User: A phenylalanine on one helix of this target, a DUF2441 domain-containing protein from Enterobacterales, meets side chains from two helices of a 77-residue minibinder.

The target sequence is: MTAREFKFYHADRLGTLSESMQVSEQGELSRFGLFYTPAFNIPNPIDNLEGAARREYLLEVIRQQKFPNQPSRLSCMFGANSILEAECFAKSIVPTPKGSVRIFEIYASSFVTLDSTWLDYRMDDMPTKINYYEQYWWAGISNSAPTVGERKPPTLEVLMRLPVRTGNIVSVVDLI

The starting binder is: MSKEEFIEAVREIAKEYGLSEEEFEKLLDVIFSMLSGEDGKLNVDKFSDEFLKKFLDSLKKILEIMKSDGSASFLKN

Predicted starting complex, target first:
């Protein structure tokens, strides 16, 4: 009996995917994980990384300590529940990708859905940042309010455990 | 290592794997987004030469993996 597959949508930021292919882990890492984990080989990463690498390092530390049953972002492909949501993600990428971003159908058998808005609040306070990242890992939509600023509506992202299959290209987002 | 030297090292790796200039720029953008500080700029001086060399070696491995499994559109055979 074949495991049930569910369809999601992925914005191919690097332009690395083709239609009708299997995407698998390499050494228990996704492509995302392969790109980010070399940055973690710096002494004292929380103090010495910046930007997205620092965020990813801290998210993984929190997952391992408090949410070990959640899949690692470093081992998954990211997806959206609709073509429009995937297109919105592509438009939000910083720096803006040159050329276009293709949106693929992705078929996955194992996944979790998380609220990525908790990752977008900006603050320097480490205890508050850790609390927001914990809200992300709870995997539900939290009714908690941020300590500073307005509560943002949830933005759901899907972490798809590998392997997955790509389907068709279903949209092309033209960017600069 | 200087920022310019780091960029050129990435460019040489991209050339080795047959990336076009546009594909190289996409790759460089991802690397910058990953390592940049809050000012949105890559402050290479913050990283040791040892770290940058290891990072570059890992980039070669990533591109080799993507080339060998046929999954990279900008590395199409």
């Amino acid at each position: 009996m074949t495991a049930r597959e569910f369809k999601f949508y992925h914005a191919d930021r690097l332009g690395t995917l083709s239609e009708s292919m299997q995407v698998s882990e390499q050494g228990e890492l996704s492509r995302f994980g392969l790109f980010y984990t070399p940055a973690f080989n710096i002494p004292n990463p929380i103090d010495n990384l910046e930007g997205a690498a620092r965020r990813e390092y801290l998210l993984e530390v929190i997952r391992q300590q408090k949410f070990p049953n959640q899949p690692s972002r470093l081992s998954c492909m990211f997806g959206a529940n609709s073509i429009l949501e995937a297109e919105c993600f592509a438009k939000s990428i910083v720096p803006t990708p040159k050329g276009s971003v293709r949106i693929f159908e992705i078929y996955a058998s194992s996944f979790v859905t998380l609220d990525s808005t908790w990752l977008d609040y900006r603050m320097d306070d480490m205890p508050t940042k850790i609390n927001y990242y914990e809200q992300y890992w709870w995997a539900g939509i939290s009714n908690s309010a941020p300590t500073v600023g307005e509560r943002k509506p949830p933005t759901l992202e899907v972490l798809m455990r590998l392997p997955v299959r790509t389907g068709n290209i279903v949209s092309v987002v033209d960017l600069i | 290592m200087s920022k310019e030297e780091f960029i050129e090292a990435v460019r040489e790796i991209a050339k080795e794997y047959g990336l076009s200039e546009e594909e190289f720029e996409k790759l460089l953008d991802v690397i910058f987004s990953m390592l940049s500080g809050e000012d949105g700029k890559l402050n290479v001086d913050k990283f040791s030469d040892e770290f940058l060399k290891k990072f570059l070696d890992s980039l070669k491995k990533i591109l080799e993996i993507m080339k060998s499994d046929g999954s990279a559109s900008f590395l199409k055979n």

How does the binder sit there?

Reply: That residue is target F35, and binder L27, M34, I62 and M66 gather around it. Nearby, the loop after binder helix 2 forms backbone hydrogen bonds with target E50 and G51. All structures and outcomes here come from computation, with nothing measured. Each step makes substitutions in the template, the best binder so far.

User: Does E25V/K26A make the binder stickier?

Reply: No, it is predicted to be less sticky. In helix 2, E25 rests against target K98, while K26 grazes target L14, K98 and S100. Valine hardly reaches K98 and alanine keeps no steady contact, so the shorter, uncharged pair probably leaves this edge less well held.

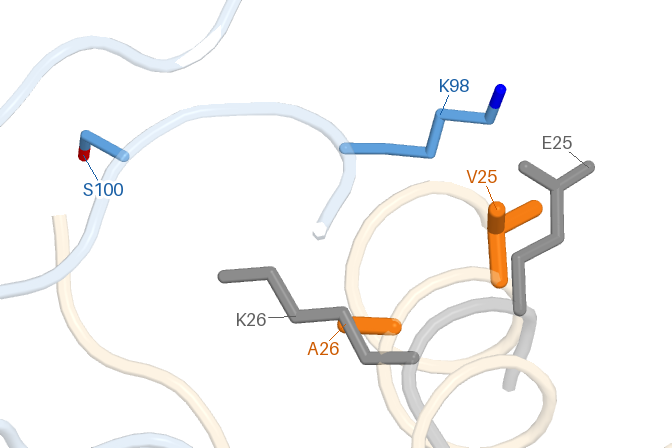
E25V/K26A near target K98 and S100, with old side chains gray, new ones orange and target residues blue. Here and below, any dashes link polar atoms that lie close in one sampled model; some don't hold up in repeat predictions, and the text doesn't count them.

User: Would S58F/I62L be a step backward?

Reply: Yes, predicted binding worsens sharply. In helix 3, S58 lies against target P38, and I62 against target L34 and F35. The variant cannot be placed reliably, so crowding by the bulky phenylalanine is only a guess.

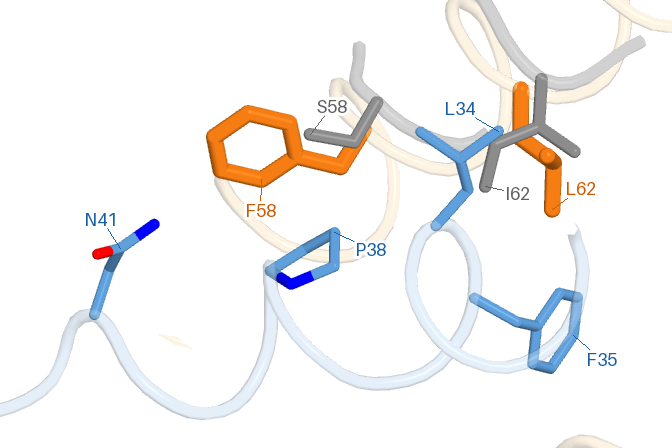
S58F/I62L beside target L34, F35 and P38.

User: Judge F51I/A72L: does binding drop?

Reply: Yes, it drops in the prediction. F51, in helix 3, covers target A39 and I42; isoleucine touches N41 and I42 instead. In the tail, leucine loses A72's faint contact with target T16. The binder shifts, gaining some contacts but losing backbone bonds to target G51 and A53, which may explain the decline.

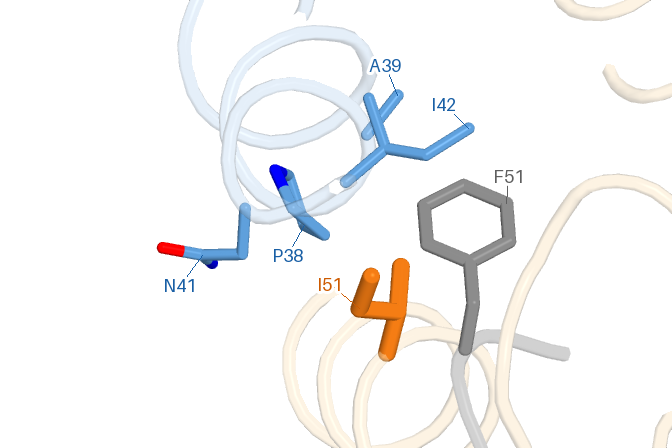
F51I beside target A39, N41 and I42.

User: Is K26N/S71D an improvement or a regression?

Reply: Neither; it is expected to perform on par. Asparagine trades K26's light contacts for packing against target P97. In the tail, aspartate loses S71's contact with target M21 and hydrogen bond to target R31, so these may be dispensable. The template stays.

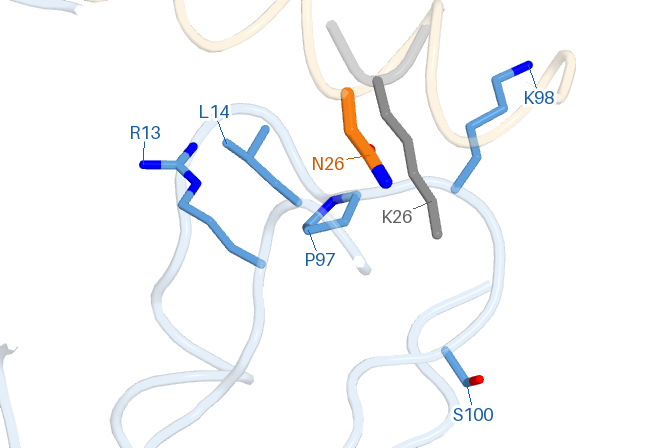
K26N near target L14, P97, K98 and S100.

User: True or false: F47M/I62L binds about as well as the template?

Reply: False; it is predicted to bind worse. The template's loop residue F47 leans on target I42, and I62 on target L34 and F35, but the variant has no dependable placement. Both I62L variants fare badly, hinting that isoleucine's shape matters, though neither isolates it.

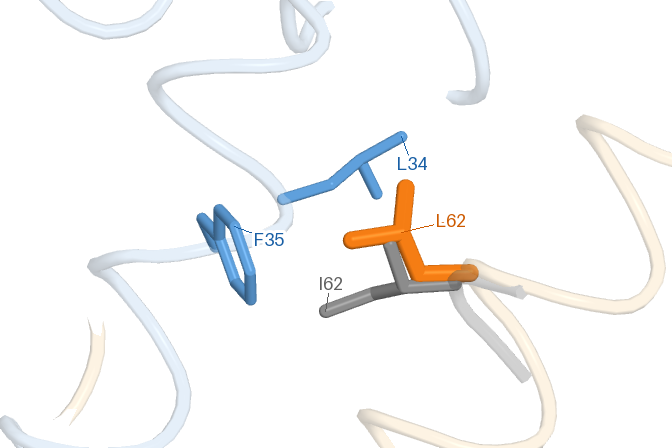
I62L beside target L34 and F35.

User: What happens with D29I/S36N?

Reply: Predicted binding decreases steeply. D29, in helix 2, touches target P95 and forms a salt bridge with target K98, which isoleucine cannot do. Loop residue S36 bonds to target G51 backbone to backbone. The variant's position is too uncertain to reveal the cause.

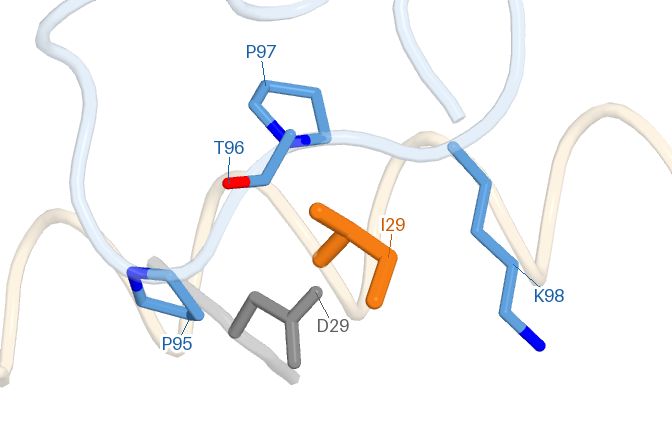
D29I near target P95 and K98.

User: Does V30M/F51Y make it stickier?

Reply: Yes, stickier by prediction, and both substitutions enter the template. In helix 2, V30 touches target R13 and L14; the longer methionine keeps L14 and reaches target F35 and Y36. Tyrosine retains F51's packing on target A39 and I42, adds N41, and hydrogen-bonds to the A39 backbone. Either the fuller hydrophobic packing or the new hydroxyl could be responsible.

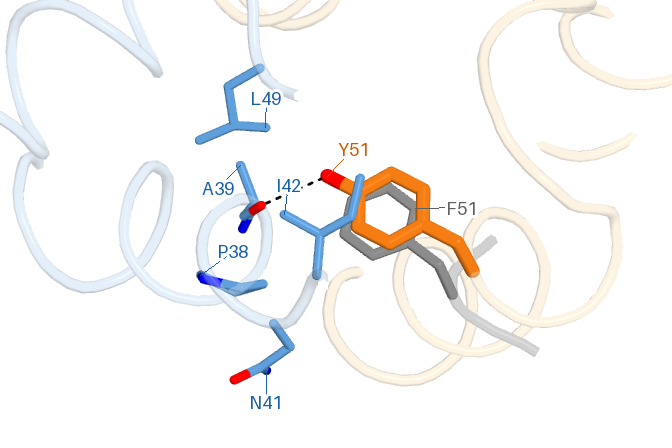
F51Y beside target A39, N41 and I42.

User: Would E22D/L27D be a step backward?

Reply: Yes, a large one in the model. In helix 2, E22 only skims target K98, G99 and S100, whereas L27 sits against target F35. No reliable pose emerges, but replacing leucine with a charge beside that hydrophobic ring is plausibly costly.

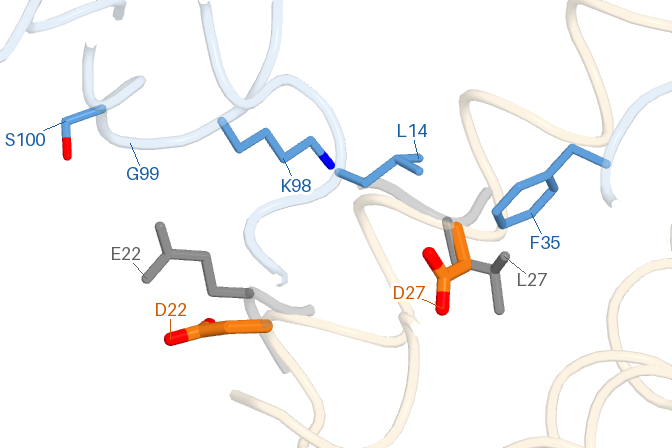
E22D/L27D near target F35, K98, G99 and S100.

User: And F32L/F47Y: does binding drop?

Reply: No, predicted binding climbs, and both are carried forward. Position 32, in helix 2, has no steady target contact either way, and tyrosine leans on target I42 just as F47 does. Binder M30 exchanges target Y36 for R13. These contacts do not explain the gain.

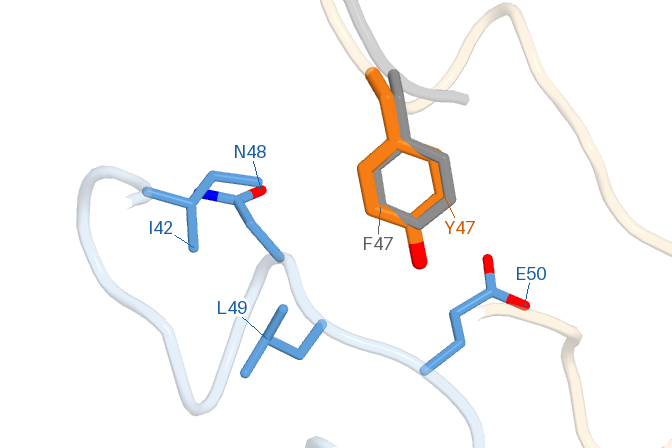
F47Y beside target I42 and E50.

User: Improvement or regression for D29W/F74Y?

Reply: A predicted regression. D29 now touches only target P95; tryptophan spreads over target R13, I93, P95 and P97 and hydrogen-bonds to the P95 backbone. However, tyrosine gives up F74's hold on target G15 and T16 in the tail, and binder M30 loses target R13. The losses may outweigh tryptophan's broader footprint.

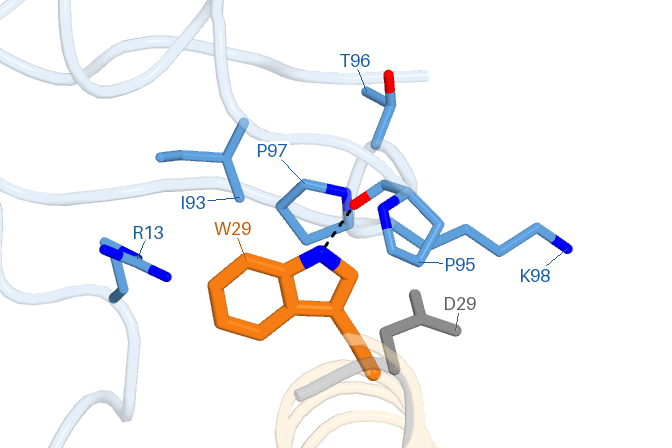
D29W among target R13, I93, P95 and P97.

User: Is it true that E22K/S33E binds about as well as the template?

Reply: True, about equally in the prediction. Lysine sheds E22's faint contacts. In helix 2, glutamate keeps S33's backbone bond to target A52 and adds a salt bridge with target R13. Binder M30 moves from R13 to Y36, and binder D69 loses its salt bridge with target R31, so the changes may cancel. Neither substitution is kept.

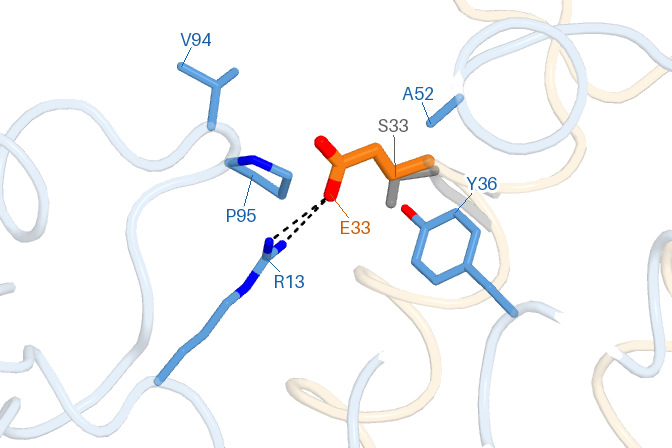
S33E near target R13 and A52.

User: What does E22K/I65Q do?

Reply: Predicted binding stays put, as does the template. Position 22 again loses contact. In helix 3, I65 packs against target Q26, and glutamine hydrogen-bonds to it instead, suggesting this spot accepts either chemistry. Elsewhere, binder L59 gains target F35, while I62 loses target L34 and D69 loses target R31.

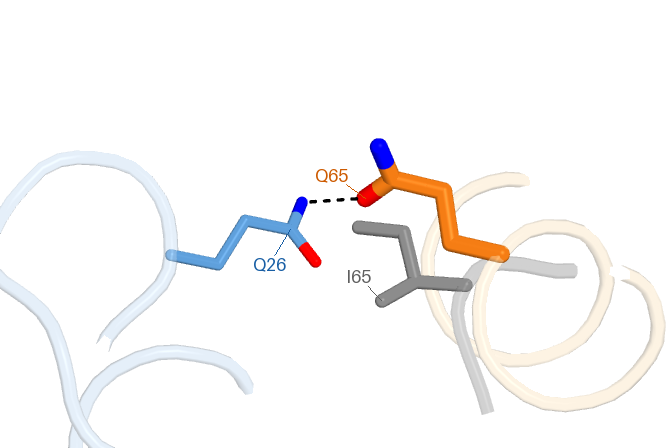
I65Q beside target Q26.

User: Is K26R/S36L any stickier?

Reply: Yes, it is modelled as stickier and becomes the template. K26 by now packs on target L14 and bonds to the target S100 backbone. Arginine keeps both and also bonds to the backbones of target R13 and K98, plausibly because its guanidinium donates hydrogen bonds in several directions. Leucine preserves S36's backbone bond to target G51. Binder N43 and Y47 also gain hydrogen bonds to target E50, and K46 to target D47, so arginine cannot take sole credit.

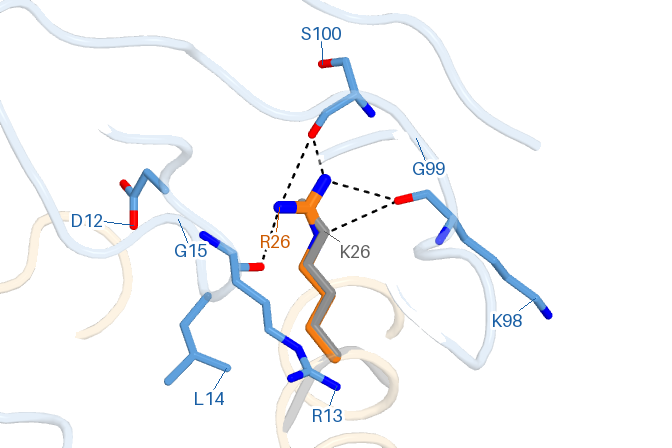
K26R among target R13, L14, K98 and S100.

User: Would M34L/S71H set the binder back?

Reply: Yes, predicted binding becomes far worse. M34, in helix 2, packs against target F35 and Y36, with backbone bonds to target A52 and A53. Leucine keeps Y36 and A53 but misses F35 and A52; binder L59 also loses F35, and M30 loses target R13. Histidine retains S71's bond to target R31 and adds packing there and on M21. The likelier culprit is leucine, which lacks methionine's reach and flexibility.

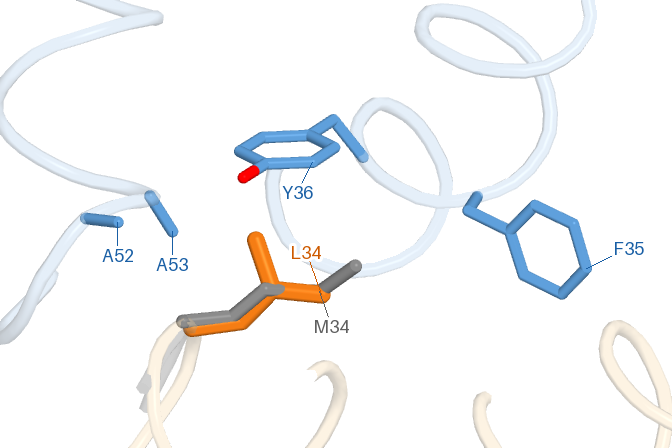
M34L beside target F35, Y36, A52 and A53.

User: Judge R26E/M34D: does binding drop?

Reply: Yes, it is predicted to drop heavily. Glutamate touches target P97 and bonds to the K98 backbone, but loses arginine's links to target R13, L14 and S100. Aspartate gains a salt bridge with target R13 and a hydrogen bond to target Y36, yet abandons F35. The binder shifts and loses backbone bonds to target E50, G51 and A52, which its new contacts apparently cannot offset.

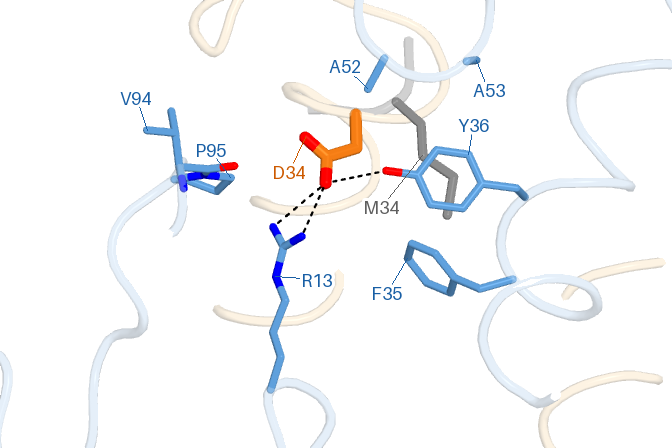
M34D near target R13, F35, Y36 and A53.

User: Which design is best overall?

Reply: The one combining V30M/F51Y, F32L/F47Y and K26R/S36L, with a confidently modelled interface and far better predicted binding than the start.

Its sequence is: MSKEEFIEAVREIAKEYGLSEEEFERLLDMILSMLLGEDGKLNVDKYSDEYLKKFLDSLKKILEIMKSDGSASFLKN

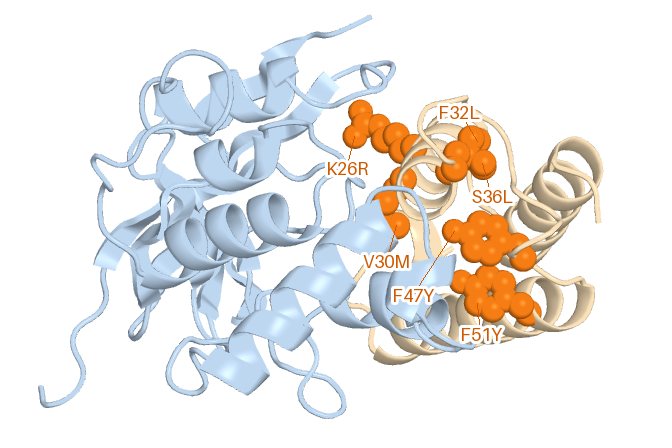
The whole final complex, with the target pale blue, the binder pale orange and side chains that differ from the start as orange spheres.

User: What does this target want from a binder?

Reply: The predictions favor a hydrophobic cluster around target F35: binder L27, M30, M34, L59, I62 and M66. They favor tyrosines at binder 47 and 51 over target I42, and arginine at binder 26 facing the backbone of target R13, K98 and S100. Binder 33, 34, 36 and 37 hold the target's E50 to A53 stretch through backbone bonds, which are worth preserving. Binder 22, 65 and 71 appear more tolerant.

The predictions argue against acidic residues at binder 27 or 34, leucine at 34 or 62, a large ring at 58, and bulky hydrophobic replacements for D29. Every step pairs two substitutions, so these single-position preferences remain inferences.